# Antibody Fv designs against a bacterial mobile element protein

Target, a bacterial mobile element protein: MTPEPATYLEYRFPAEVISHAVWLYHLFGLSFRDVELILAERGIVVSHESIRQWCLKFGGDFAAKL

Starting Fv, with heavy chain (HC) and light chain (LC) each numbered sequentially: VH: QVQLQESGPGLVKPSETLSLTCTVSGGSISSGFHVWGWIRQPPGKGLEWIGSILSSGVTNYNPSLKSRVTISVDTSKNQFSLKMNSMTAADTAVYYCARLDPYVLSDSNGKPNLYAAYWGQGTLVTVSS VL: QSALTQPPSVSGAPGQRVAISCTGSSADIGAGNYVHWYQQLPRTAPKLLIYGNNKRPSGVPDRFSGSQSGTSASLVITGLQPEDEADYFCQSIDSSLRAEVFGTGTKVTVL

In silico complex, binder last:
Amino acid sequence: MTPEPATYLEYRFPAEVISHAVWLYHLFGLSFRDVELILAERGIVVSHESIRQWCLKFGGDFAAKL
Amino acid sequence: QVQLQESGPGLVKPSETLSLTCTVSGGSISSGFHVWGWIRQPPGKGLEWIGSILSSGVTNYNPSLKSRVTISVDTSKNQFSLKMNSMTAADTAVYYCARLDPYVLSDSNGKPNLYAAYWGQGTLVTVSS
Amino acid sequence: QSALTQPPSVSGAPGQRVAISCTGSSADIGAGNYVHWYQQLPRTAPKLLIYGNNKRPSGVPDRFSGSQSGTSASLVITGLQPEDEADYFCQSIDSSLRAEVFGTGTKVTVL
Repeated sequence: MTPEPATYLEYRFPAEVISHAVWLYHLFGLSFRDVELILAERGIVVSHESIRQWCLKFGGDFAAKL
Repeated sequence: QVQLQESGPGLVKPSETLSLTCTVSGGSISSGFHVWGWIRQPPGKGLEWIGSILSSGVTNYNPSLKSRVTISVDTSKNQFSLKMNSMTAADTAVYYCARLDPYVLSDSNGKPNLYAAYWGQGTLVTVSS
Repeated sequence: QSALTQPPSVSGAPGQRVAISCTGSSADIGAGNYVHWYQQLPRTAPKLLIYGNNKRPSGVPDRFSGSQSGTSASLVITGLQPEDEADYFCQSIDSSLRAEVFGTGTKVTVL
């Protein structure tokens, strides 16, 4: 089973980028703005709001977010 | 093609600090979305994750070890390092460095899981007086 | 404080099927986190055997398979070969601790 084809037709970024953002948020306990900065260091320009929406869609425990 | 190699002393006195370095070759520590980790295995026993670092310097530590562990990265040398304070005989183990890669399942709870895609050969650290 | 629980040992004759359980909790496997498996031959570093519950990396024979259900996972070896004699570890993430956790390890003996 591959992670990318069916569930991100409506997203503009590769599955790897989306998963990395969600993973940084949950596993390293980073803010969405921290994740935005880390991705920007690697040349990936996404807003912390997009990252928030990805984490809402793909993360199980978003109750703690702001 | 990525290769990892641990280096550092094989013998540490009780109460002193362990210092190990992992040198990465065949790829850049700064490229991609990889996680650089330390894992240990006491002789004849199981594996224990110590902690991980991103090339940016952000760390995540095993809560049971966090108070005495520091992991750092030097991207200019393509290395990352482990320091562990207050060593005891219980810390005698083979220490591995590893590259941890995320796995994504698009219909999951959205959290990637990390797997250790590449391992160093390991280095035995003995804590002995 | 979490290790995933595995039987200490399993054994089988060549050609037989063996299964290794990996039992977790609601905080790790039961939270929907994937299970990965490693094979450790004597005096070597562990090697990735299965990732994402049931995916085989290139070079791993199809006699190795993985599955997950509820709070548990399983590694199955069919057609057991002498070279399969090794230690096997499962691994997942404990979401409550934000920590990687390994199983206690299983020694497979080929009779």

Every structure and every effect on binding here is a computational prediction, not a measurement.

## Design 1: HC G110P

If we introduce HC G110P, predicted binding holds steady. Proline restricts the backbone where glycine leaves CDR-H3 flexible, but neither version docks reliably, so there are no contacts to compare. The starting Fv remains the current lead.

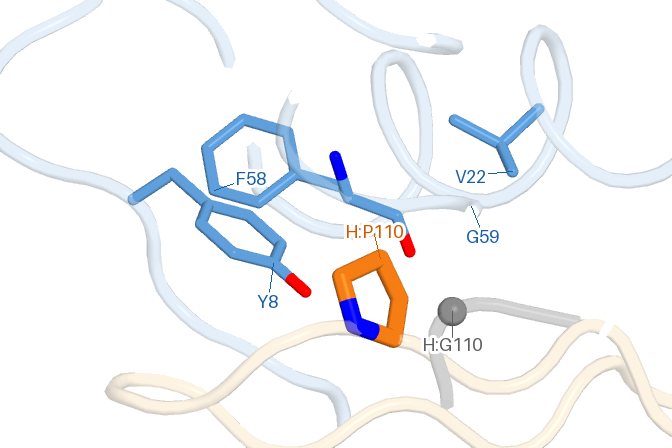
HC G110P with target Y8, V22, F58 and G59, showing the old side chain in gray, the new in orange and the target's residues in blue. Throughout, dashed lines are the polar contacts of just the one model drawn; the text goes by what most predictions agree on, which may be fewer bonds.

## Design 2: HC L105M and S108K

With HC L105M and S108K, the modelled hold on the target is neither tighter nor looser. CDR-H3 gains a more flexible hydrophobic side chain and a positive charge, yet the Fv's placement stays uncertain. Neither swap is kept.

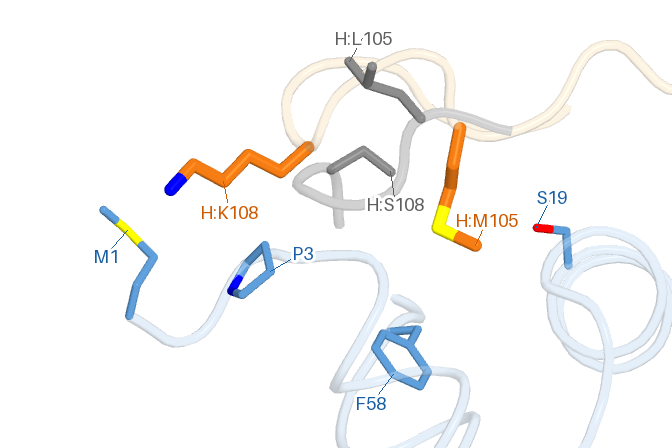
HC L105M and S108K with target M1, P3, S19 and F58.

## Design 3: HC V58E and LC R98N

Pairing HC V58E with LC R98N weakens predicted binding. Both make the Fv more negative, adding an acid to CDR-H2 and removing a base from CDR-L3. No dependable structure ties the loss to either, and both are dropped.

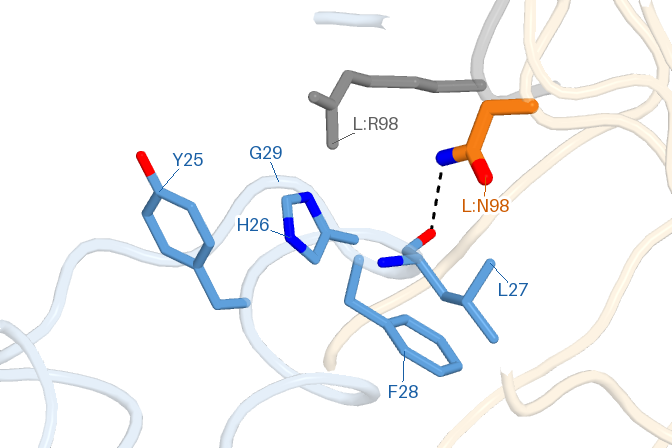
LC R98N with target Y25 through G29.

## Design 4: HC D107S and G110L

HC D107S and G110L leave computed binding to the target unchanged. CDR-H3 loses a negative charge and gains a hydrophobic side chain without settling on a site. The current lead stands.

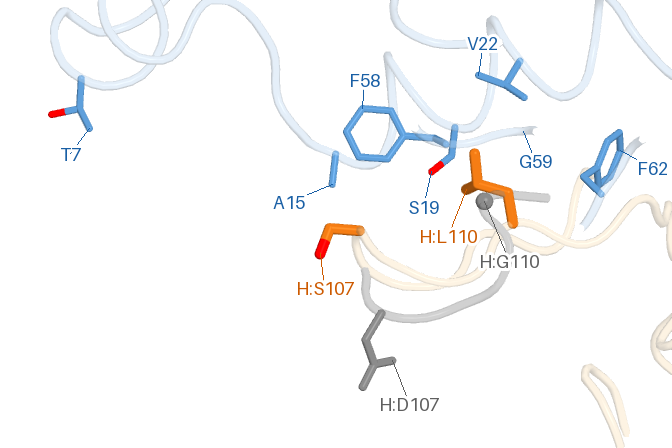
HC D107S and G110L with target residues including A15, S19, V22 and F58.

## Design 5: HC F33S, V58I and L114F

The variant carrying HC F33S, V58I and L114F is expected to associate less readily than the current lead. CDR-H1 loses an aromatic ring, CDR-H2 gains a little bulk and CDR-H3 gains a ring. With docking unresolved, the cause is unclear, and none is kept.

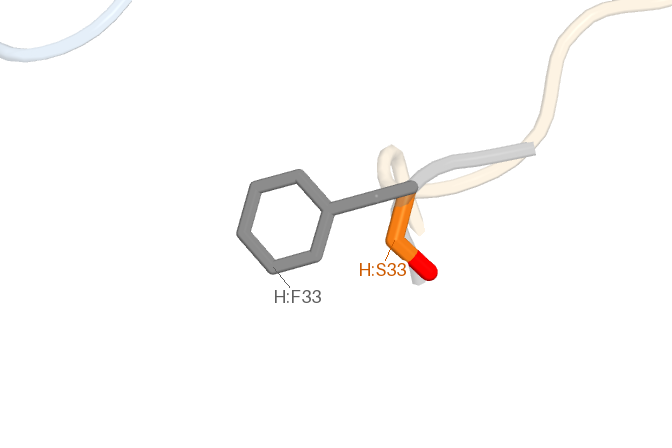
HC F33S, with the old binder laid onto the new pose and no target residue near enough to draw.

## Design 6: HC S52W, S56T and L105V

If we introduce HC S52W, S56T and L105V, the prediction is looser binding. Two CDR-H2 serines become bulkier while a CDR-H3 leucine shortens. There are no trustworthy contacts to explain the loss, and the set is dropped.

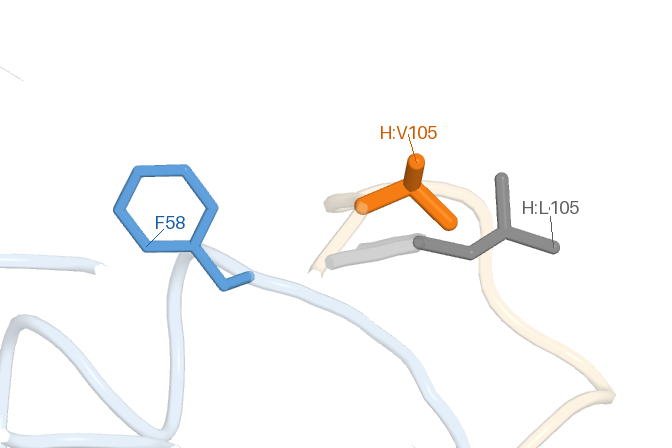
HC L105V with target F58, the old binder laid onto the new pose.

## Design 7: HC L54I and D107S

With HC L54I and D107S, the modelled hold on the target tightens. The Fv now takes a defined position: HC I54 in CDR-H2 rests against target W23 and F28, while HC S107 grazes target G59.

A branched hydrophobic side chain plausibly suits that aromatic pair, and HC D107S brings no gain as part of design 4. Still, neither swap is tested alone, so the credit stays shared. This becomes the current lead.

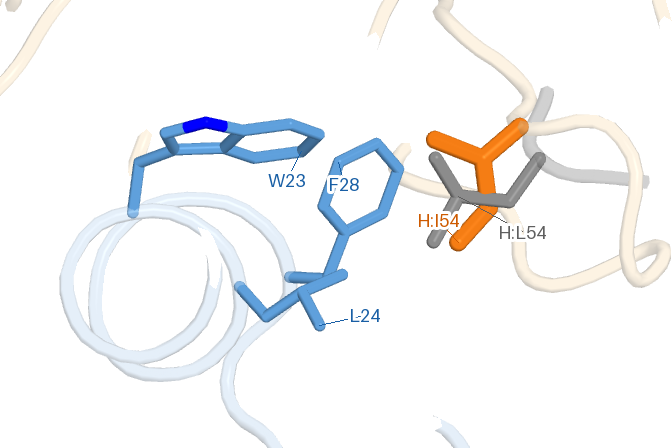
HC L54I with target W23, L24 and F28.

## Design 8: LC E100S

LC E100S weakens predicted binding. The CDR-L3 glutamate only brushes target L27, yet with serine the Fv's placement becomes uncertain. So faint a contact hardly explains this, and the glutamate may instead support the surrounding loops. It stays.

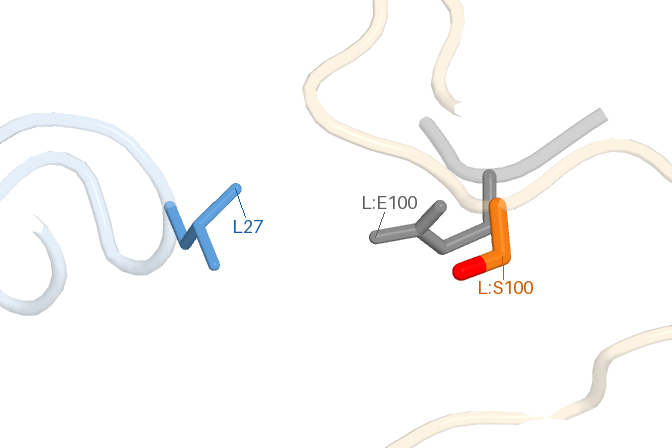
LC E100S with target L27.

## Design 9: HC V35A, HC A117K and LC S95I

Together, HC V35A, HC A117K and LC S95I strengthen computed binding to the target. In CDR-H1, HC V35 meets target W23 and F28, whereas alanine here meets only W23. LC I95 lightly touches target H26 and L27, where serine has no consistent partner. HC 117 makes no lasting contact in either form.

The pose also shifts. HC I54 gains target L24, HC P112 gains target V22, and HC V104 moves from target W23 to S19. The smaller alanine may let the target helix seat differently, but no swap is isolated. All three enter the current lead.

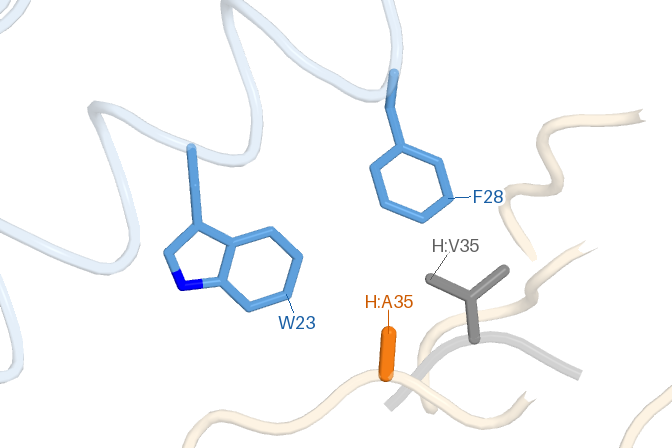
HC V35A with target W23 and F28.

## Design 10: HC G32A

The HC G32A variant is expected to associate far less readily than the current lead. The backbone hydrogen bond at this CDR-H1 position switches from target R42 to target H20. Glycine probably allows a loop shape or close approach that even a methyl group disturbs, and it is retained.

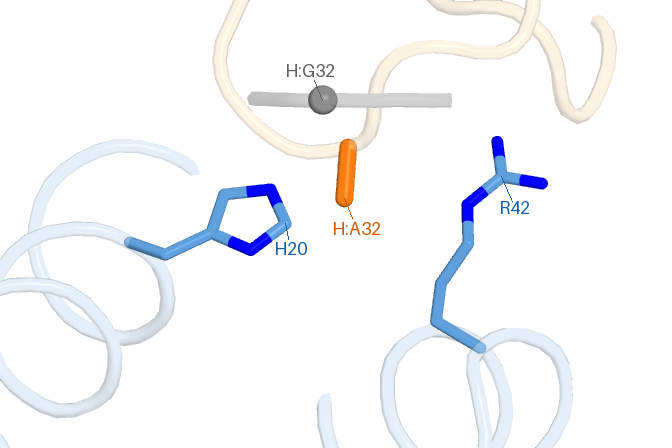
HC G32A with target H20 and R42, the old binder laid onto the new pose.

## Design 11: HC P102E

If we introduce HC P102E, predicted binding loosens. The CDR-H3 proline lies against target W23. Glutamate touches and hydrogen-bonds to target S19 and W23 and bonds to the backbone of target H20, while HC I54 gains target I38.

The added contacts may not repay the cost of burying a charge and losing proline's rigidity. Proline stays.

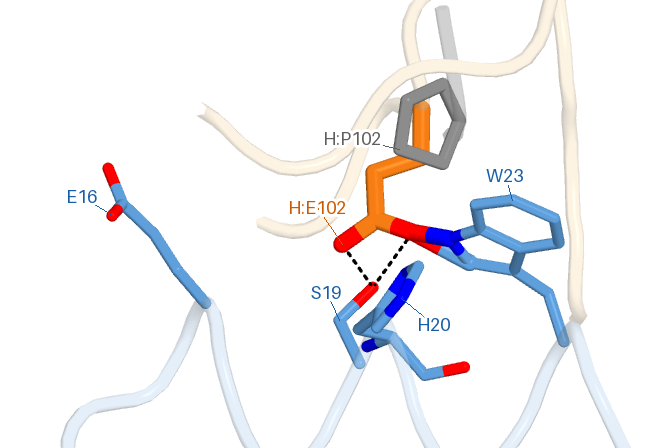
HC P102E with target E16, S19, H20 and W23.

## Design 12: HC I53F, HC P112V and LC I95L

With HC I53F, HC P112V and LC I95L, the modelled hold is far looser. HC 53 still skims target F28, and LC 95 still skims target H26 and L27. At HC 112, valine keeps target W23 and H26 but trades V22 for L27. Losing proline may reshape CDR-H3, although either other swap could contribute. All are dropped.

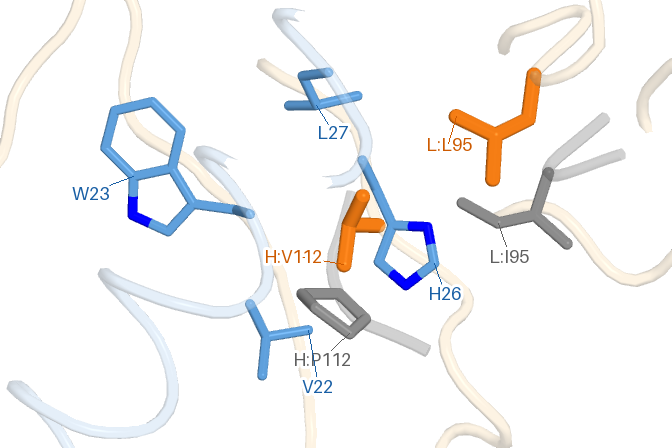
HC P112V and LC I95L with target V22, W23, H26 and L27.

## Design 13: HC A35W and K111L

HC A35W and K111L greatly weaken predicted binding. In the current lead, HC A35 sits against target W23 and HC K111 against target H26, but the variant no longer docks reliably. Tryptophan probably crowds a space that accepts alanine or valine, though losing the lysine may also matter. Neither swap is kept.

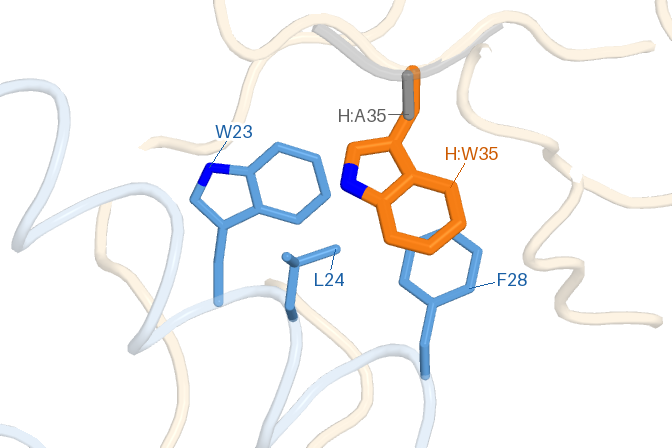
HC A35W with target W23, L24 and F28, the variant laid onto the earlier pose.

## Design 14: HC G110L

HC G110L strengthens computed binding to the target. Glycine has no consistent partner, whereas leucine reaches a hydrophobic patch of target A15, I18 and F58. Covering it apparently outweighs the lost contact between HC V58 and target F28.

The same swap brings no gain within design 4, which suggests that it helps only once the rest of the Fv is seated. It joins the current lead.

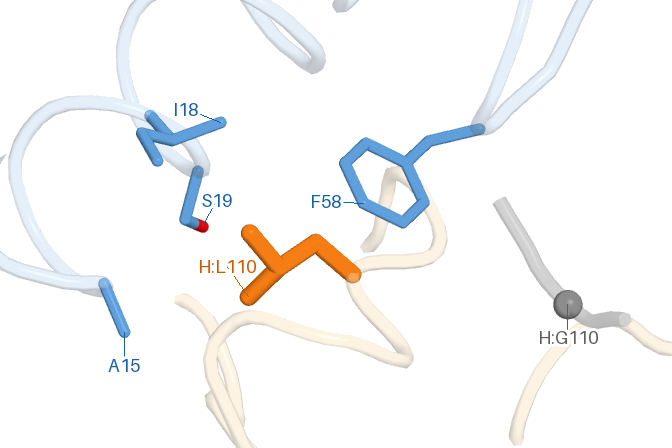
HC G110L with target A15, I18, S19 and F58, the old binder laid onto the new pose.

## Design 15: LC R98N

The LC R98N variant is expected to associate far less readily than the current lead. Arginine lies along target L27 and G29 at the helix end, and with asparagine the docking becomes uncertain. The shorter, neutral side chain probably lacks the reach or charge required, consistent with design 3. Arginine stays.

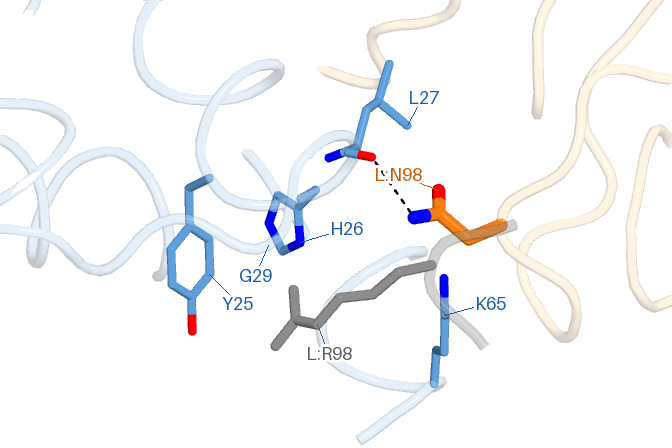
LC R98N with target Y25, H26, L27, G29 and K65.

## Design 16: LC A31I

If we introduce LC A31I, the prediction is much looser binding. Neither residue at this CDR-L1 position holds a contact with the target. Elsewhere, HC V58 regains target F28 and HC P112 gains target L27, so the contacts do not explain the loss. The swap is dropped.

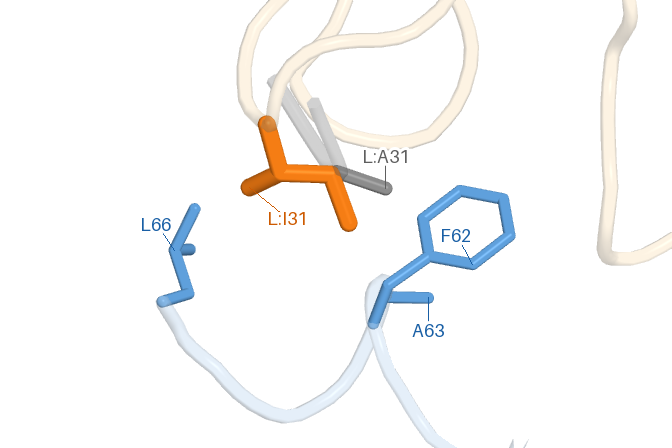
LC A31I with target F62, A63 and L66.

## Design 17: HC G32V, S52R and L114D

With HC G32V, S52R and L114D, the modelled hold is far looser. In the current lead, the HC G32 backbone bonds to target R42, HC S52 grazes target F28, and HC L114 nestles against target W23 and L27. The variant has no dependable placement.

Valine may disturb CDR-H1 as alanine seems to, arginine adds bulk, and aspartate puts a charge against a hydrophobic surface. Any of these could be responsible, and none is kept.

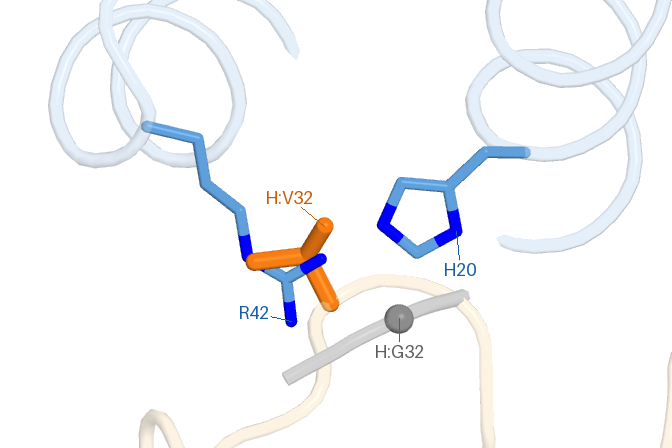
HC G32V with target H20 and R42, the variant laid onto the earlier pose.

## The final design and what the predictions favor

Design 14 is the best overall, with a confidently modelled interface and far better predicted binding than the start. It carries HC V35A, L54I, D107S, G110L and A117K, plus LC S95I.

Final sequence: VH: QVQLQESGPGLVKPSETLSLTCTVSGGSISSGFHAWGWIRQPPGKGLEWIGSIISSGVTNYNPSLKSRVTISVDTSKNQFSLKMNSMTAADTAVYYCARLDPYVLSSSNLKPNLYAKYWGQGTLVTVSS VL: QSALTQPPSVSGAPGQRVAISCTGSSADIGAGNYVHWYQQLPRTAPKLLIYGNNKRPSGVPDRFSGSQSGTSASLVITGLQPEDEADYFCQSIDISLRAEVFGTGTKVTVL

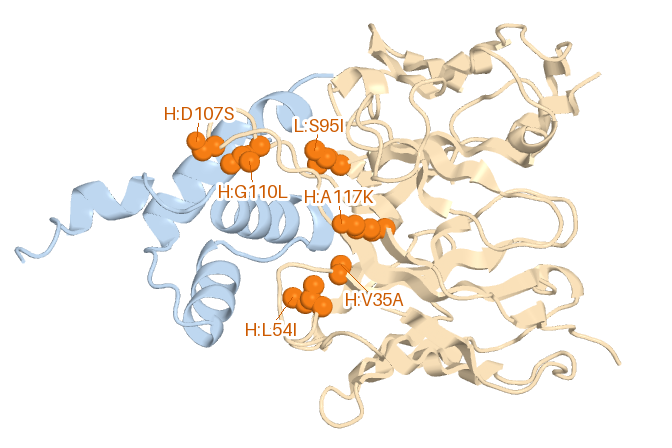
The final complex, with the target pale blue, the binder pale orange and side chains that differ from the start as orange spheres.

The predictions favor a mostly hydrophobic grip around target W23, L27 and F28. It uses a small residue at HC 35, aliphatic side chains at HC 54 and 114, and prolines at HC 102 and 112. At the helix end, LC I93 and the long LC R98 meet target L27, whose backbone hydrogen-bonds to HC N60.

Toward the helix's other end, the aromatic HC F33 covers target E16, V17, H20 and I44, beside the glycine at HC 32 that bonds to target R42. Once the Fv is seated, leucine at HC 110 extends the interface to target A15, I18 and F58.

The predictions disfavor a side chain at HC 32, glutamate at HC 102, and the tested replacements of LC A31, R98 and E100. Bulk at HC 35, valine at HC 112 and charge at HC 114 also look risky, though that evidence comes only from combined swaps.